# Mutating a minibinder against a cytochrome C biogenesis protein

The target was a cytochrome C biogenesis protein from Bacillaceae.

Target sequence, possibly a single domain: MEFEFVKVEVLLPEEYIVELRNQLNDIGVLTVGDYDNVVSYSVVKGYWRPLEEANPFNGSKGEISFGTECKMEFKCLMSNIAEVKGLIKRVHPYEEPVINVLPMLS

Starting minibinder: GLTTEVPKLKFPGWGDPEGDIAALRRALRELDAEDEASFTPAERRRARQIRRQLEFNLAVAERRAQ

This is the structural model for those sequences.
Amino acid sequence: MEFEFVKVEVLLPEEYIVELRNQLNDIGVLTVGDYDNVVSYSVVKGYWRPLEEANPFNGSKGEISFGTECKMEFKCLMSNIAEVKGLIKRVHPYEEPVINVLPMLS
Amino acid sequence: GLTTEVPKLKFPGWGDPEGDIAALRRALRELDAEDEASFTPAERRRARQIRRQLEFNLAVAERRAQ
């Protein structure tokens, strides 16, 4: 089964929303019909716990952390996934950003 | 060629802004010290991307430190 479009979801700090939108739009991936710059985002709360391999400078081993970030989401062509993921990783402040790519039926 | 890379965080949200600022400023000094005459056109484009990212990240870190 092949899909023409995917939904991309990225967790990132709010300060990065507009910068990432602008860079994605510059490579032409945010066009829907007669509009470009087409993204949305929501404020989300989340939990995580650093594991031993994470060895973070900020945070306590074995303790659950809580925080707030944004979930930015947009639709793009499946053929653009590699370029989009590369761009997100370059702009994103974290070494291992959360990027979800979901096939779309329509 | 171009050897400077953008420092990344291993983890969301809880950083040491002063430490982040120091690392970002160090990376900017490293980029400034590179021999641009040795860059290929691709490296020159990448260097501009790196500087844009370093300056943006630095501005975020500085605001968070206030």

All structures and binding outcomes described here were computed, not measured.

## W14Y

W14Y likely left complex formation about unchanged. In the binder's loop, W14 only grazed target W48 and S65, and tyrosine found no steady partner, so little was lost. The starting design remained the baseline.

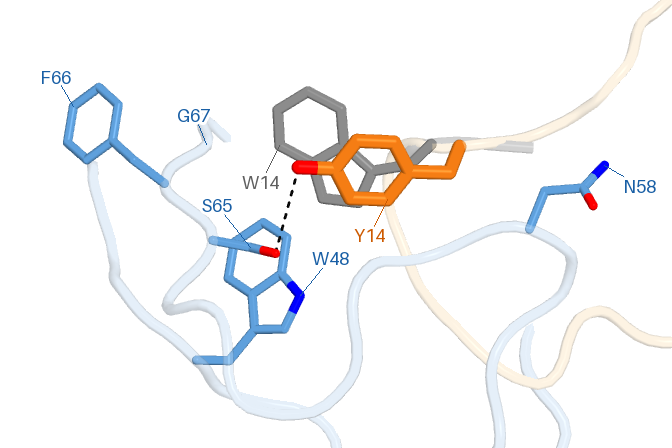
W14Y near target W48 and S65, with the old side chain gray, the new one orange and target residues blue. These views use one predicted model apiece and draw its polar contacts as dashes; the text goes by what most predictions agree on, which may be fewer bonds.

## F56N

The binder carrying F56N fell far short of the baseline in predicted binding. On binder helix 2, F56 lay against target Y16 and E19, whereas asparagine reached only Y16. The pose shifted, and binder Q53 lost its contacts with target V91. New contacts elsewhere apparently could not replace the broad aromatic face.

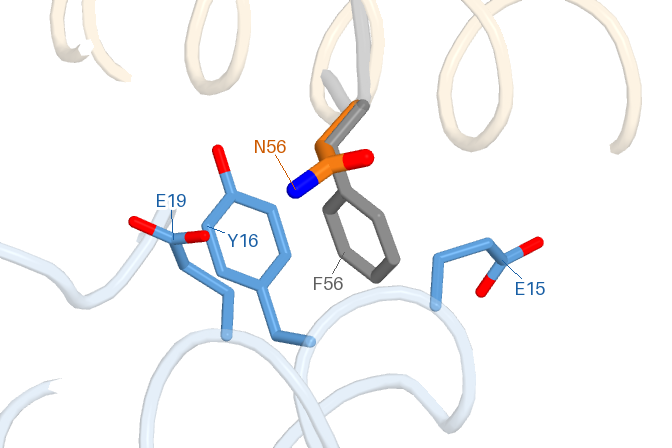
F56N near target E15, Y16 and E19, with the old binder laid onto the new pose.

## V60W

Mutation: V60W. Predicted hold on the target: much looser. Valine on helix 2 sat against target E15 and Y16, and tryptophan reached P13 and P93 as well. However, binder N57 stopped packing against Y16, and binder R64 lost its salt bridge to E15. The bulky ring probably disturbed its neighbours.

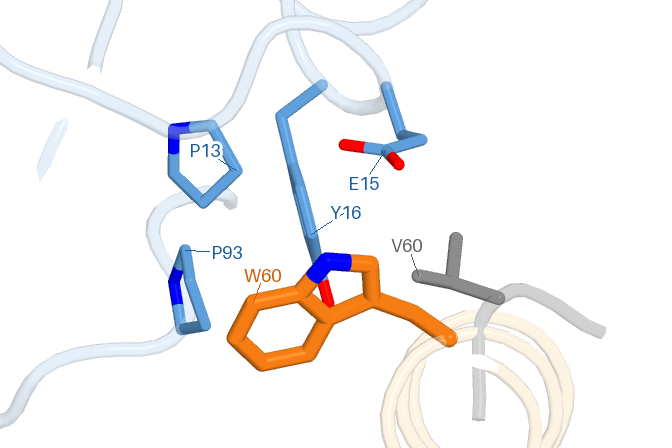
V60W among target P13, E15, Y16 and P93.

## N57D

The N57D variant was predicted to bind less strongly than the baseline. Both side chains on helix 2 hydrogen-bonded to target Y16 and rested against it, so the contacts did not explain the drop. One possibility was the cost of partly shielding a charged carboxylate from water.

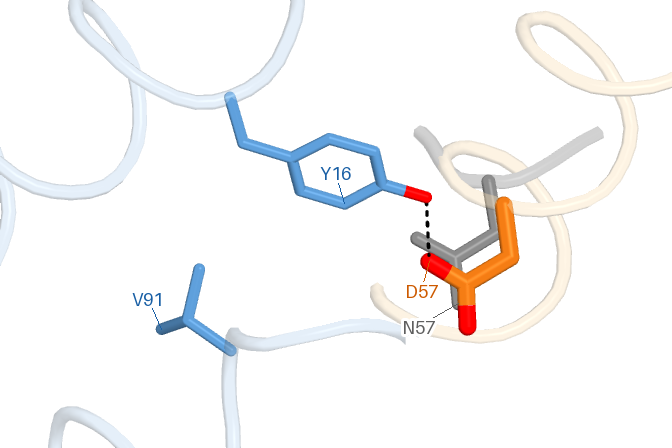
N57D beside target Y16 and V91.

## R52N

R52N made the modelled binder far less sticky toward the target. From helix 2, arginine formed a salt bridge with target E19 and leaned on Q23. Asparagine, short and neutral, kept neither contact. A new salt bridge between binder K10 and target E95 evidently did not compensate.

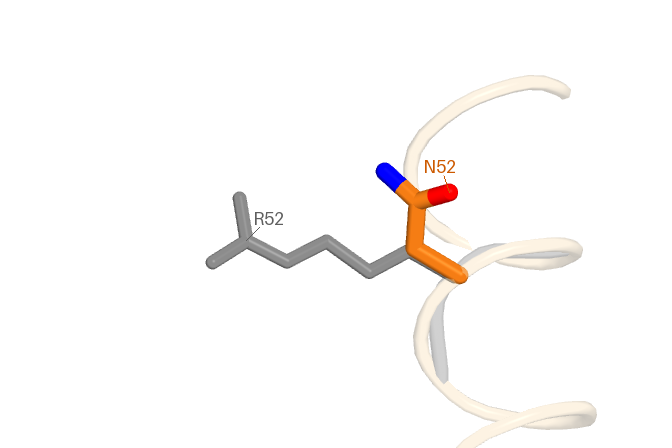
R52N, with the old binder laid onto the new pose and no target residue close enough to draw.

## R52F

Looked at R52F next. Predicted call: greatly reduced binding. The variant could not be placed reliably on the target, leaving its contacts unknown. Phenylalanine cannot reproduce arginine's salt bridge to target E19, so together with R52N this suggested a need for both reach and positive charge.

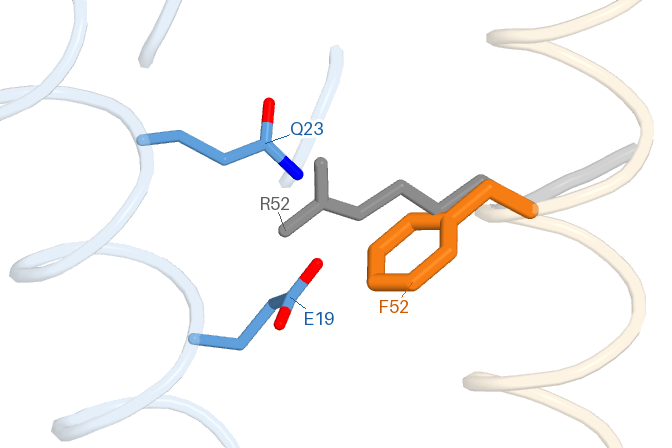
R52F laid onto the earlier design's pose, near target E19 and Q23.

## F56V

F56V likely disfavored complex formation by a wide margin. No dependable binding arrangement emerged. Valine is hydrophobic but, like asparagine, probably too small to cover target Y16 and E19 as the ring had.

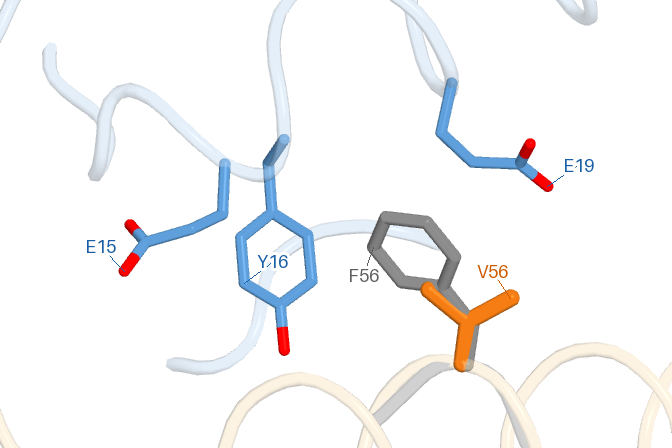
F56V laid onto the earlier design's pose, near target E15, Y16 and E19.

## P17L

The binder carrying P17L outperformed the baseline in predicted binding. Neither residue, on binder helix 1, touched the target steadily, but the backbone of binder P12 gained a hydrogen bond to target Y94. Removing proline's backbone constraint may have let the preceding loop settle differently. P17L was carried forward in the new baseline.

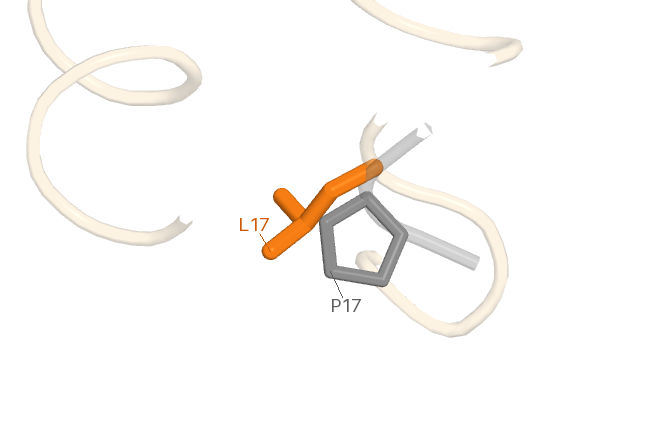
P17L, with no target residue close enough to draw.

## D20F

Mutation: D20F. Predicted hold on the target: tighter. This helix 1 position had no lasting target contact before or after, yet the binder loop's contacts changed. P12 traded its hydrogen bond to target Y94 for packing, the G13 backbone bonded to Y94, and F11 lost contact with target W48 and Y94. These mixed changes did not clearly explain the gain, which was presumably indirect. The baseline became P17L+D20F.

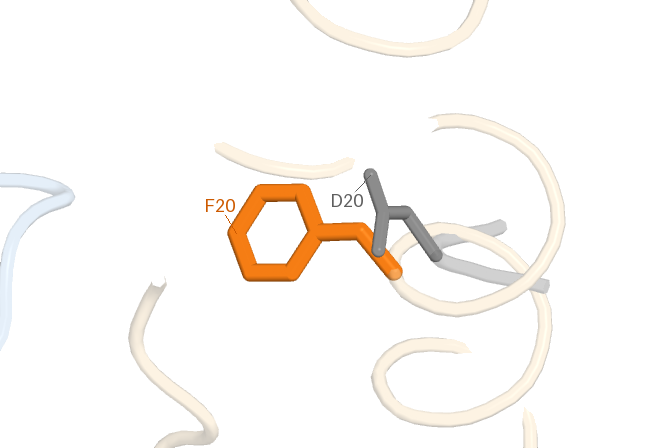
D20F, with no target residue within drawing range.

## T40S

The T40S variant was expected to bind about as strongly as the baseline. Neither loop residue engaged the target. Elsewhere, binder Q53 gained packing against target R90, while binder G13 lost its bond to target Y94. The mutation was not kept.

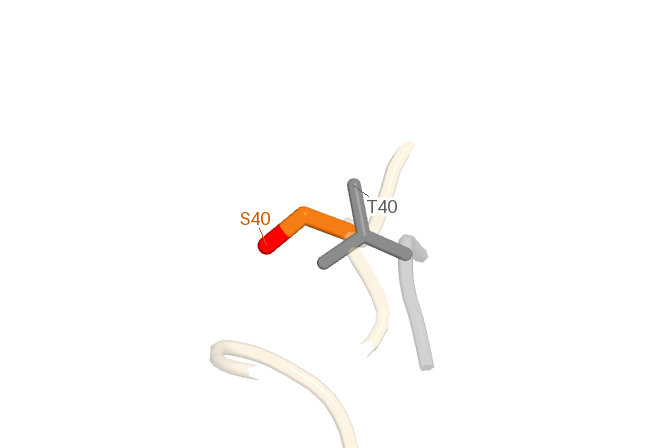
T40S, with no target residue near enough to show.

## K8I

K8I rendered the binder much less sticky in the prediction. The loop lysine hydrogen-bonded to the backbone of target K89, R90 and H92 and lay along P93, Y94 and E95. Isoleucine touched only E95, and binder P12 and G13 lost their contacts with Y94, although binder F11 gained one. Lysine's amine probably suited the exposed carbonyls where the target helix ends, to which isoleucine's side chain cannot donate hydrogen bonds.

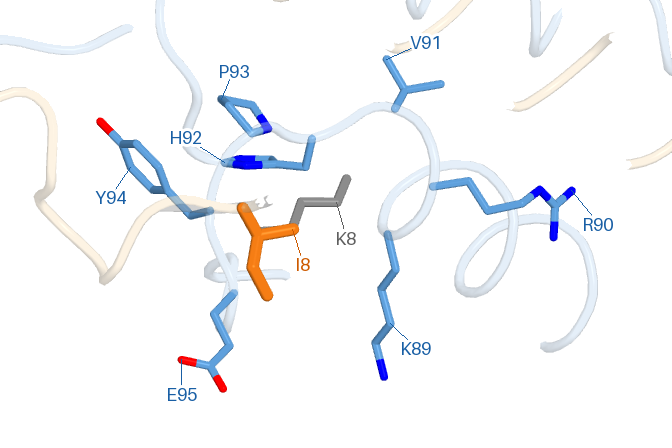
K8I beside the target stretch from K89 to E95.

## L9K

Looked at L9K. Predicted call: reduced binding. Both loop residues paired backbone to backbone with target P93 and E95 and rested on Y94. However, binder W14, which in this baseline lay against target Y16 and P93, lost both contacts. Leucine may have supported the loop's hydrophobic packing better than a charged side chain could.

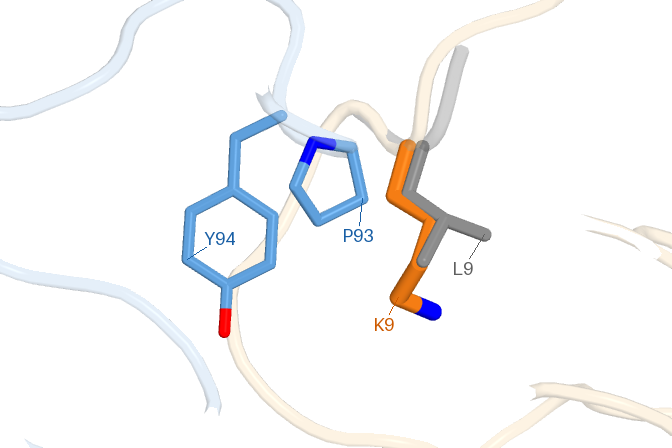
L9K beside target P93 and Y94.

## F11L

F11L likely made little difference to complex formation. Leucine preserved the loop's contact with target P50 and added A54, while binder W14 lost touch with target P93. An aromatic ring seemed dispensable here, but the baseline kept F11.

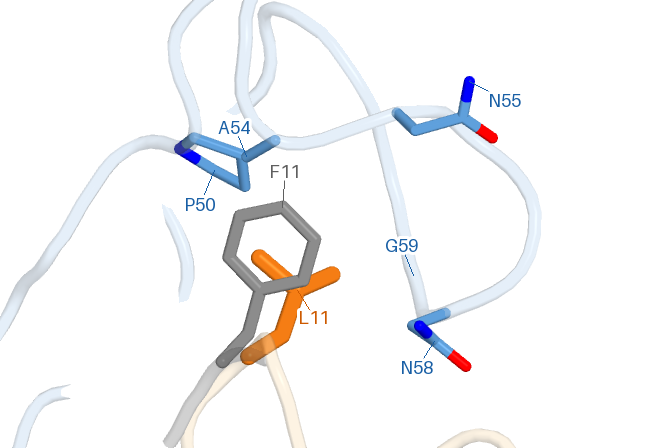
F11L near target P50 and A54.

## A33E

The binder carrying A33E roughly matched the baseline in predicted binding. Neither alanine nor glutamate made steady target contact from this site on helix 1, consistent with the added charge being tolerated. The baseline was unchanged.

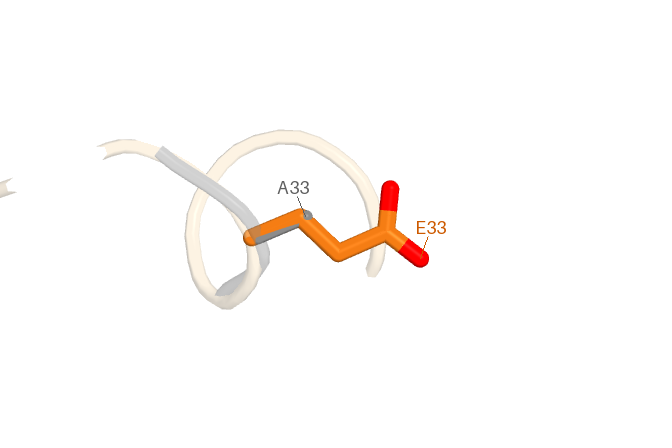
A33E, with no target residue close enough to draw.

## N57I

Mutation: N57I. Predicted hold on the target: far looser. The complex was too uncertain for its contacts to be read. Isoleucine's side chain cannot make asparagine's hydrogen bond to target Y16, and its branched shape may also have fitted poorly.

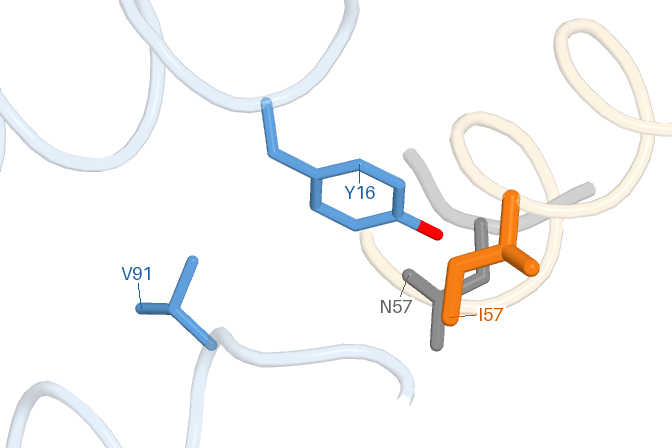
N57I laid onto the earlier design's pose, near target Y16 and V91.

## N57G

In the prediction, the N57G variant bound less strongly than the baseline. Glycine lost the hydrogen bond to target Y16 and only brushed that residue, and binder G13 lost its bond to target Y94. Taken with N57D and N57I, this pointed to a preference for a neutral, polar side chain.

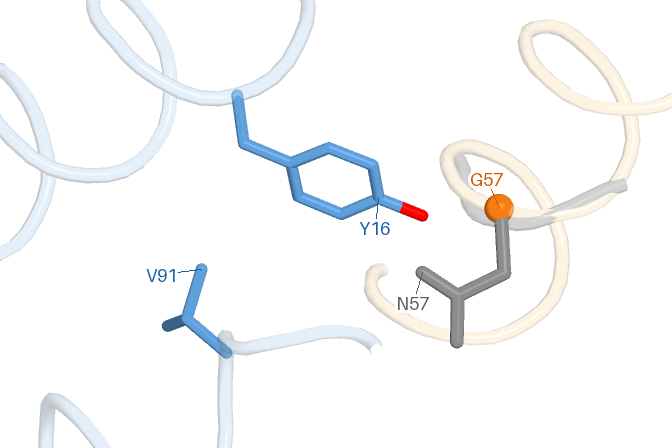
N57G beside target Y16 and V91.

## The final design

The best design was P17L+D20F, predicted to bind far better than the start, with a confidently modelled interface.

Final sequence: GLTTEVPKLKFPGWGDLEGFIAALRRALRELDAEDEASFTPAERRRARQIRRQLEFNLAVAERRAQ

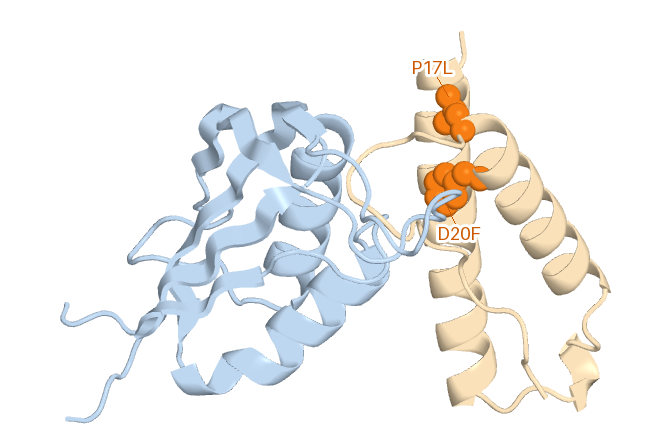
The final complex, with the target pale blue, the binder pale orange and the P17L+D20F side chains as orange spheres.

## What this target wants from a binder

The predictions favored a binder loop running along target K89 to E95. Binder K8 supplied an amine for the target's backbone carbonyls, and L9 paired with target P93 and E95 through its backbone, faring better as leucine than as lysine. Binder P12 and G13 engaged target Y94, while position 11 accepted either phenylalanine or leucine against target P50. Binder W14 ended up against target P13, Y16 and P93; tyrosine was tolerated there, but was tested only before those contacts appeared.

On helix 2, the predictions favored long, positive R52 opposite target E19, aromatic F56 over target Y16 and E19, the neutral amide of N57 bonded to Y16, and compact V60 against target E15 and Y16. Binder R64 paired with target E15 and binder Q53 touched target V91, though neither was mutated. On helix 1, L17 and F20 improved predicted binding without steady target contacts of their own.

The changes to avoid, according to the predictions, were removing the positive side chain at binder position 8 or 52, shrinking F56, putting a bulky ring at 60, placing lysine at 9, and replacing N57 with an acid, a branched hydrophobe or glycine.